A minibinder against a bacterial SCP2 domain-containing protein

The starting design is a 90-residue minibinder that rests on its target, a bacterial SCP2 domain-containing protein, through its first strand and first helix. All structures and outcomes here are computed rather than measured, so every statement about binding is a prediction.

Target sequence: MPATLSLVDYFSVALPNILRQRAQHATAAGVNIRFVVTGRGGGTWTLRLRPPSACVVQGAEWKADLIVSITVPQMRHMLAGTFDARRAIARGDIDLRGDVSLLKHVAFLLQAQNPAGQTAQAL

Starting design: DVINMVVNPFKKDGKLIVELRIMNFVPAPKTDDPKAKEEAYKKIAEQIKKDIMEMIKEQYPGKKAYLKSMKVDENGDLTAEFEVKDEEEN

Predicted starting complex, target first:
Amino acid sequence: MPATLSLVDYFSVALPNILRQRAQHATAAGVNIRFVVTGRGGGTWTLRLRPPSACVVQGAEWKADLIVSITVPQMRHMLAGTFDARRAIARGDIDLRGDVSLLKHVAFLLQAQNPAGQTAQAL
Amino acid sequence: DVINMVVNPFKKDGKLIVELRIMNFVPAPKTDDPKAKEEAYKKIAEQIKKDIMEMIKEQYPGKKAYLKSMKVDENGDLTAEFEVKDEEEN
Repeated sequence: MPATLSLVDYFSVALPNILRQRAQHATAAGVNIRFVVTGRGGGTWTLRLRPPSACVVQGAEWKADLIVSITVPQMRHMLAGTFDARRAIARGDIDLRGDVSLLKHVAFLLQAQNPAGQTAQAL
Repeated sequence: DVINMVVNPFKKDGKLIVELRIMNFVPAPKTDDPKAKEEAYKKIAEQIKKDIMEMIKEQYPGKKAYLKSMKVDENGDLTAEFEVKDEEEN
């Protein structure tokens, strides 16, 4: 029995379901955000958060307004609500390129993942 | 109806392919009538095709999407494949 959600399963299963459940909010963002998750168990995904449908796009073929480069352990902390943004930046475990004001849309996705009692410390 | 999906653009044999998958795609009409179920599936599938073609036009200006396949598999997932290529010459 799997005890933890893999990042591939998060981006391929959990996140598309969250976008479907929160479609109105997800499409209202009007932006594309890419996650480049480095290390074993990582990958590259581009979130299309704009009309007509929000979706998860595999890879980096489609355009991105913000690129979040982050290590596998730090991405897992982010999903678990244990991410320390200041420490991760200081250690070089996360890098942001593009319009960083778009990080508020990352927080939306993390709140849907952790609905009760936990607040994600997203950038 | 807004439909969220996983999209996989890639190149194969010099062609640009866009695959999509929607997990647990189960239209659930409130009837046991097989004809009403089929009509509900067709309506949703047409909306998905329209949405994907709009997304492809946004990402690849000047190109067109051509539907190669669209089906619901044995796990209840909708899968589809589009080829993206230049519009025909004038």

The binder's first strand runs alongside a target strand, with Val7 making backbone hydrogen bonds to target Val56 and Gln58. Binder Met5, Val7 and Pro9 cover a patch formed by target Cys55, Val57 and Trp62, while binder Val6 faces Ser12 and Pro16 on a target helix. From the binder's helix, Met55 lies against the target loop at Pro52 and Ser53, and Glu58 forms salt bridges with target Arg48 and Arg50. Binder Gln59 and Tyr60 flank target Trp62. Each candidate is made from, and compared with, the best design so far, called the working design.

Candidate 1. The edit is Asn4 to Gly, and predicted affinity increases. In the loop leading into the binder's first strand, Asn4 only grazes target Pro16, whereas Gly4 forms a backbone hydrogen bond to target Asn17. Having no side chain, glycine may let the loop turn and approach the target helix more easily. Elsewhere, binder Tyr60 gains a hydrogen bond to target Glu61, and binder Met55 leaves target Cys55. Gly4 is carried forward.

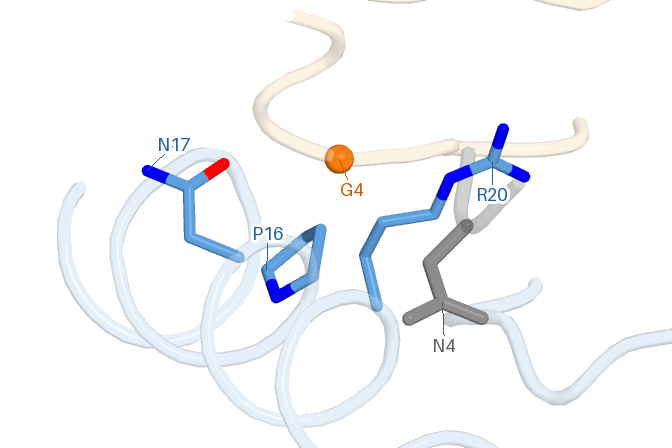
Asn4 to Gly near target Pro16, Asn17 and Arg20, with the old binder laid onto the new pose; in the close-ups, old side chains are gray, new ones orange and target residues blue. Here and below, any dashes link polar atoms that lie close in one sampled model; the discussion ignores those that don't recur across predictions.

Candidate 2. Changing Gln59 to Met is predicted to impair binding. At this position in the binder's helix, glutamine both rests on target Trp62 and hydrogen bonds to the backbone of target Lys63. Methionine keeps only the tryptophan contact, and binder Val7 also parts from target Val57. The side chains are similar in length, so the likely shortcoming is the missing polar tip. Gln59 stays.

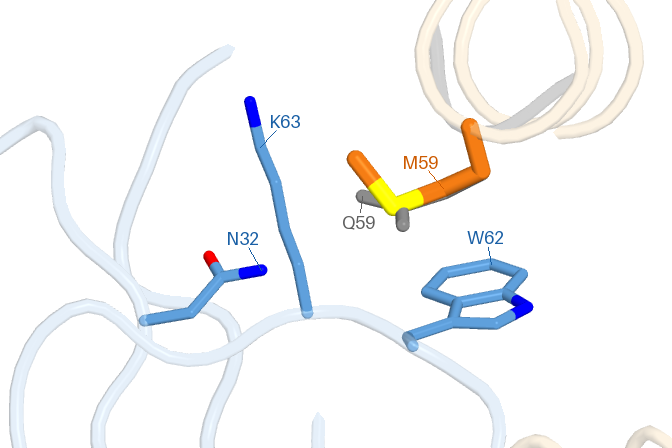
Gln59 to Met, with target Asn32, Trp62 and Lys63.

Candidate 3. Glu54 to His and Glu58 to Lys together bring a large predicted loss. His54 lies against target Pro52 as the glutamate did, but Lys58 finds no stable partner where Glu58 paired with target Arg48 and Arg50. Binder Asp51 also loses touch with target Pro52, and binder Gln59 gives up its bond to the target Lys63 backbone. Repulsion between lysine and the arginines is a plausible cause, although the paired edits cannot be separated. Neither is kept.

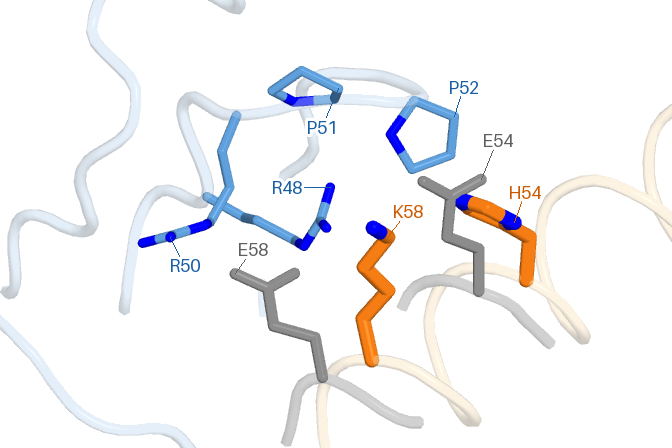
Glu54 to His and Glu58 to Lys, with target Arg48, Arg50, Pro51 and Pro52.

Candidate 4. With Gly4 to Asn and Met5 to Val, predicted affinity decreases sharply. The restored asparagine leans on target Arg20, and the backbone hydrogen bond to target Asn17 disappears, as does the bond from binder Tyr60 to target Glu61. Val5 preserves strand pairing with target Val56 but no longer reaches target Cys55. The first edit undoes an earlier gain, and the shorter side chain at position 5 probably adds to the cost. The working design keeps Gly4 and Met5.

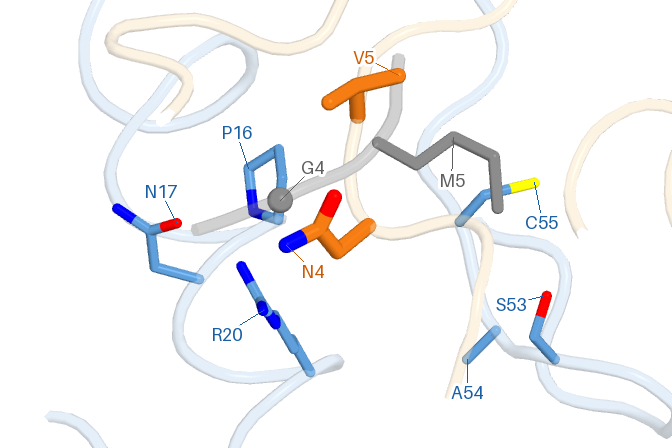
Gly4 to Asn and Met5 to Val, with target Pro16, Asn17, Arg20, Ser53, Ala54 and Cys55.

Candidate 5. The edits Ile3 to Asn and Glu58 to Tyr yield a predicted gain. Binder Tyr58 trades the salt bridges with target Arg48 and Arg50 for a hydrogen bond and packing against Arg50, a common arrangement for an aromatic ring beside an arginine. In the binder's opening loop, Ile3 only brushes target Pro16, Asn17 and Arg20, and Asn3 sits just as lightly by the latter two. A polar residue may suit so exposed a position, but this candidate alone cannot show which edit helps. Both enter the working design.

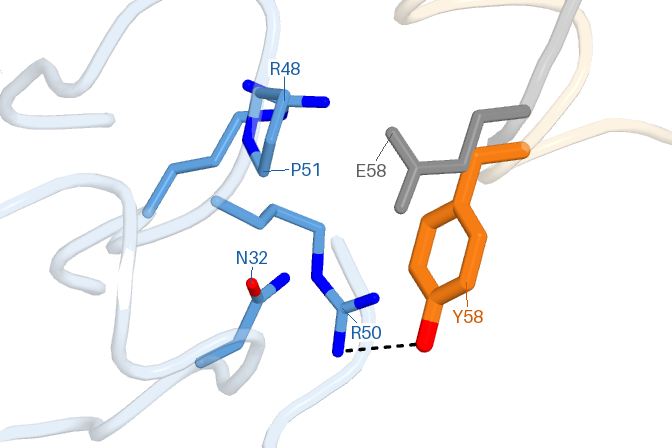
Glu58 to Tyr, with target Asn32, Arg48, Arg50 and Pro51.

Candidate 6. Met55 to Leu gives a predicted loss. From the binder's helix, methionine stretches across target Arg48, Pro52, Ser53 and Trp62, while leucine touches only Arg48. Neighbouring contacts also lapse: binder Met5 with target Cys55, binder Asp51 with target Pro52, and binder Tyr60's hydrogen bond to target Glu61. Both residues are hydrophobic, which suggests that this site depends on shape, with a long flexible chain fitting where a branched one does not. Met55 is retained.

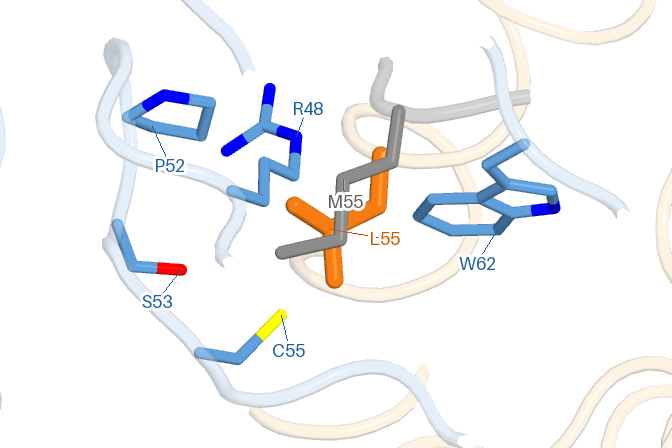
Met55 to Leu, with target Arg48, Pro52, Ser53, Cys55 and Trp62.

Candidate 7. Met23 to Leu leaves predicted affinity essentially unchanged. Set in a binder loop, Met23 lies against Ser12, Val13 and Pro16 of the target helix, and leucine keeps only the Val13 contact. The same substitution that is costly at position 55 is tolerated here, perhaps because this contact is peripheral. The working design keeps Met23.

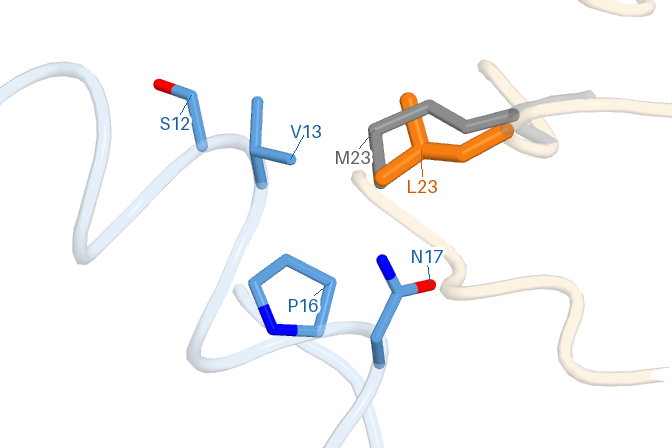
Met23 to Leu, with target Ser12, Val13, Pro16 and Asn17.

Candidate 8. For Asn8 to Lys, predicted binding is about the same. Either side chain, projecting from the binder's first strand, rests against target Gln58. The added positive charge finds no new partner and seems to carry no penalty at this spot. Asn8 remains.

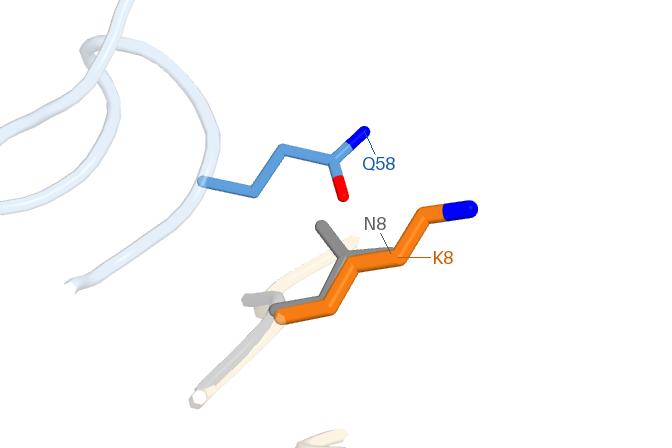
Asn8 to Lys, with target Gln58.

Candidate 9. Val6 to Arg, combined with Glu54 to Gly, is predicted to impair binding. Arg6 keeps the valine's contact with target Pro16 and also reaches target Ser12, hydrogen bonding to its backbone. Gly54, however, has no side chain to lay against target Pro52. Glycine tends to destabilize helices, and arginine is less suited to strands than valine, so either edit could outweigh the new contacts. Both are dropped.

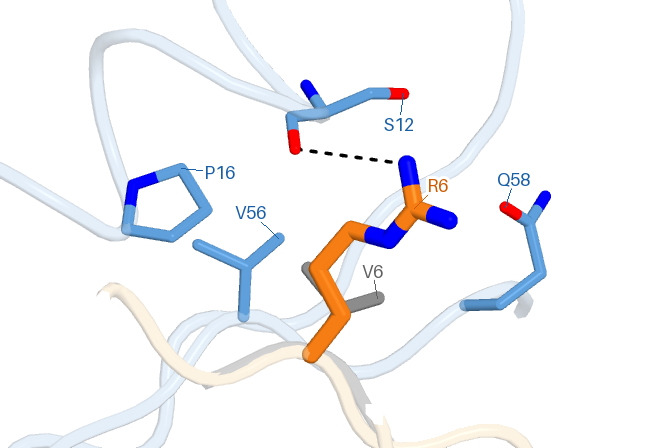
Val6 to Arg, with target Ser12, Pro16, Val56 and Gln58.

Candidate 10. Returning Tyr58 to Glu makes no appreciable difference to predicted affinity. Salt bridges with target Arg48 and Arg50 replace the tyrosine's packing and hydrogen bond at Arg50, and binder Met5 picks up target Ser53. Glutamate and tyrosine appear to be comparable partners for this basic patch. That points to Ile3 to Asn as the likelier source of the gain in candidate 5, though its slight contacts do not explain why. Tyr58 stays in the working design.

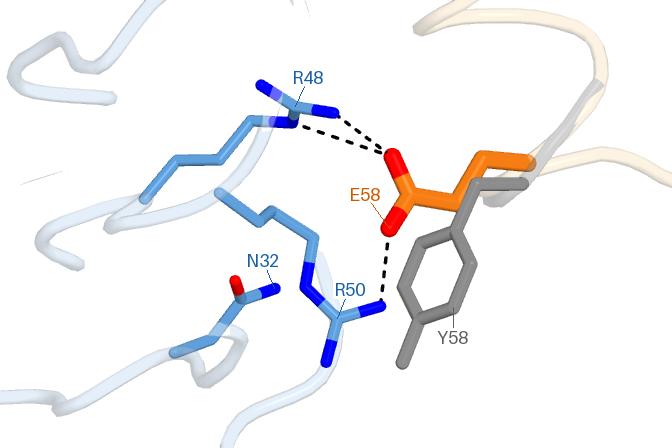
Tyr58 to Glu, with target Asn32, Arg48 and Arg50.

Candidate 11. The edits are Gly4 to Asp and Leu16 to Lys, and the predicted loss is large. The complex can no longer be modelled reliably, so there are no new contacts to interpret. In the working design, Gly4 bonds through its backbone to target Asn17, while Leu16, on the binder's second strand, scarcely meets target Glu61. Aspartate may hinder the loop's approach, or lysine may disturb the binder's own packing. Neither edit is adopted.

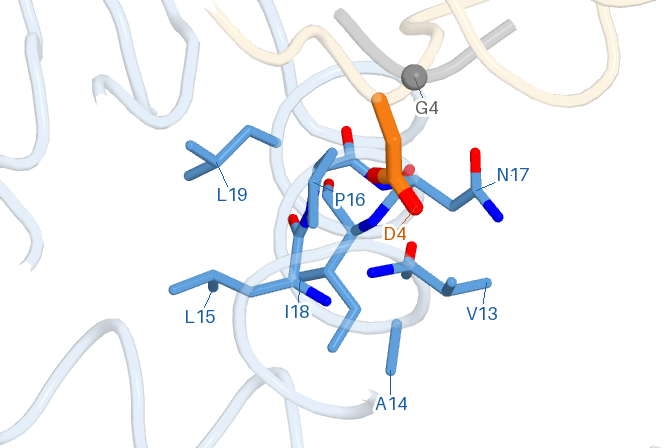
Gly4 to Asp, with the variant laid onto the earlier design's pose beside target residues Val13 to Leu19, including Pro16 and Asn17.

Candidate 12. When Val6 to Ile accompanies Tyr60 to Phe, predicted affinity decreases. Ile6 contacts target Ser12 and Val56 instead of Pro16, and neighbouring binder Val7 loses target Cys55. In the loop after the binder's helix, Phe60 still lies on target Trp62 but lacks the hydroxyl for hydrogen bonding to Glu61 and Trp62. The missing hydroxyl, a nudged strand or both may be responsible. Val6 and Tyr60 are retained.

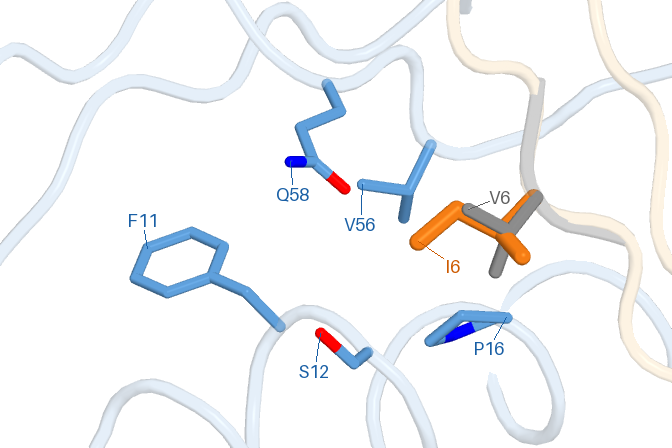
Val6 to Ile, with target Phe11, Ser12, Pro16, Val56 and Gln58.

Candidate 13. Val2 to Ser together with Gln59 to Glu is predicted to improve binding. Glu59 preserves the contacts with target Trp62 and the Lys63 backbone, and adds a hydrogen bond to target Asn32 and a salt bridge with target Arg48. It thus engages the arginine that position 58 released on becoming tyrosine. Near the binder's N terminus, Val2 rested on target Arg20, whereas Ser2 merely skims target Asn17. Binder Asn3 gains a backbone hydrogen bond to target Arg20, and binder Met5 and Tyr60 add packing against target Ser53 and Glu61, respectively. The new charge pair is an attractive explanation, but the loop edit may contribute too. Both are carried forward.

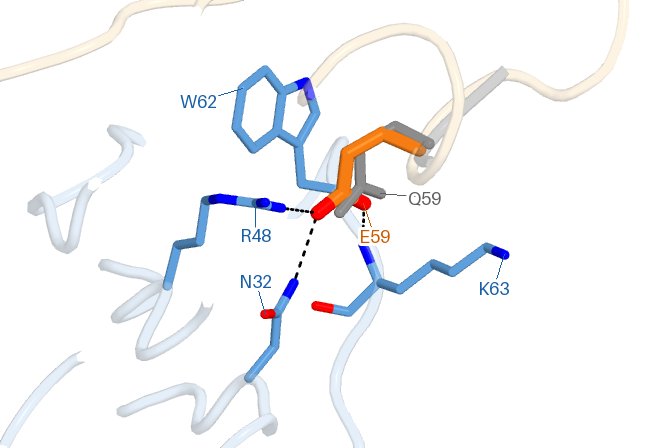
Gln59 to Glu, with target Asn32, Arg48, Trp62 and Lys63.

Candidate 14. With Asn3 to Ser and Met23 to Leu, predicted affinity holds about level. Binder Ser3 only grazes target Asn17 and Arg20, where Asn3 made backbone hydrogen bonds. Binder Leu23 keeps target Val13 and lets go of Pro16. These contacts seem to contribute little, and either small polar residue may serve at position 3. The working design is unchanged.

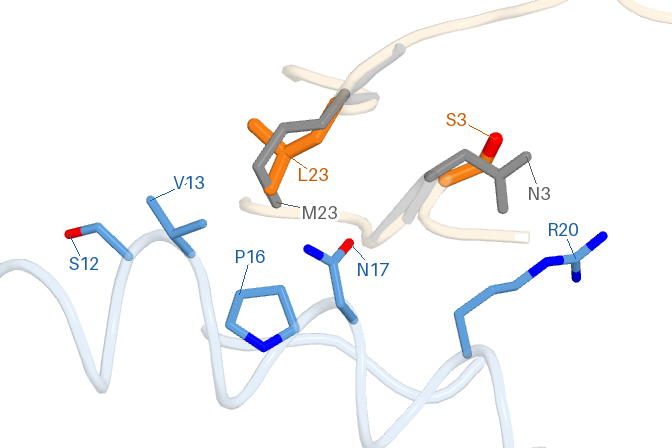
Asn3 to Ser and Met23 to Leu, with target Ser12, Val13, Pro16, Asn17 and Arg20.

Candidate 15. Met23 to Leu, made alone in the current working design, is again neutral for predicted binding. Leucine touches target Val13 but not Pro16, and binder Tyr60 loses its hydrogen bond to target Glu61, which suggests that this bond is dispensable. The result also makes it unlikely that opposing effects cancelled in candidate 14. Met23 stays.

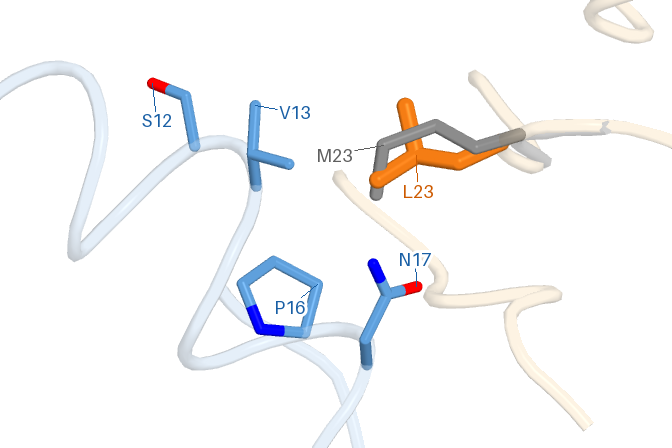
Met23 to Leu, with target Ser12, Val13, Pro16 and Asn17.

Candidate 16. Tyr60 to Met produces a large predicted loss. Binder Tyr60 packs against and hydrogen bonds to target Glu61 and Trp62, whereas with methionine no dependable binding arrangement emerges. The edit removes both ring and hydroxyl. Since the candidate containing Phe60 suffers less, the aromatic ring is probably an important anchor. Tyr60 is kept.

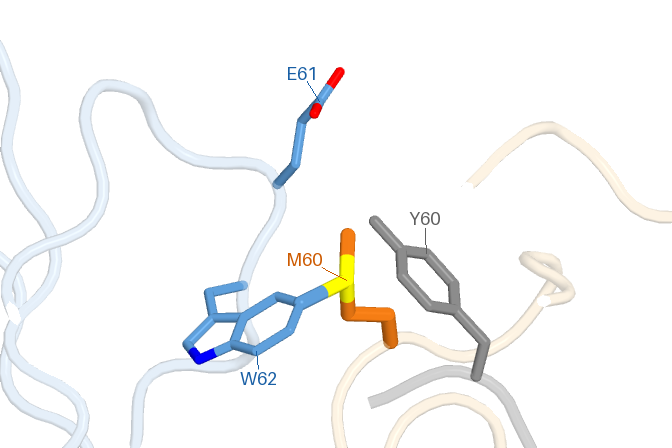
Tyr60 to Met, with target Glu61 and Trp62.

The best design overall is candidate 13, which differs from the start by Val2 to Ser, Ile3 to Asn, Asn4 to Gly, Glu58 to Tyr and Gln59 to Glu. Its predicted binding is far better than that of the starting design, and its interface is modelled with confidence.

Final design: DSNGMVVNPFKKDGKLIVELRIMNFVPAPKTDDPKAKEEAYKKIAEQIKKDIMEMIKYEYPGKKAYLKSMKVDENGDLTAEFEVKDEEEN

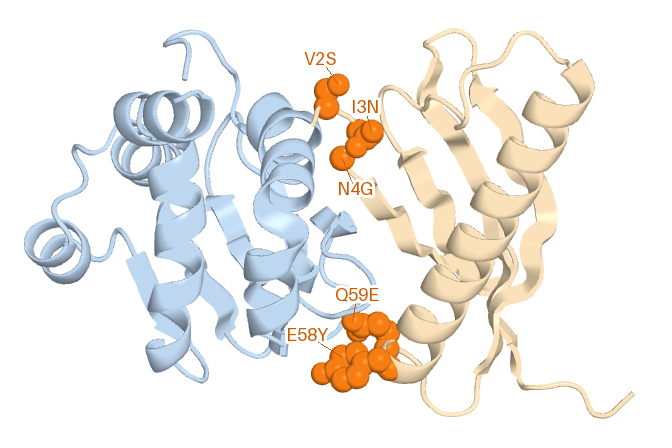
The whole final complex, with the target in pale blue, the binder in pale orange and side chains that differ from the start as orange spheres.

The predictions favor a binder that pairs a strand with target Val56 and Gln58 and covers target Cys55, Val57 and Trp62 with nonpolar side chains, here Met5, Val7 and Pro9. Binder Val7 and Pro9 are never varied, so their role rests on modelled contacts alone. The clearest preferences, each from a single edit, are for binder Gly4 beside target Asn17, a flexible methionine at position 55 between target Pro52 and Trp62, a polar tip at position 59, and tyrosine at position 60 against target Trp62. Facing target Arg48 and Arg50, the predictions favor glutamate or tyrosine at binder position 58, and the best design has glutamate at 59 and small polar residues at 2 and 3. Binder positions 8 and 23 tolerate the substitutions tried.

They disfavor leucine at binder position 55, methionine at 59 or 60, and asparagine at 4. With less certainty, because the edits come in pairs, they also argue against lysine facing the target arginines, aspartate at 4, a shorter side chain at 5, a bulkier one at 6, lysine at 16, histidine or glycine at 54, and removal of the hydroxyl at 60.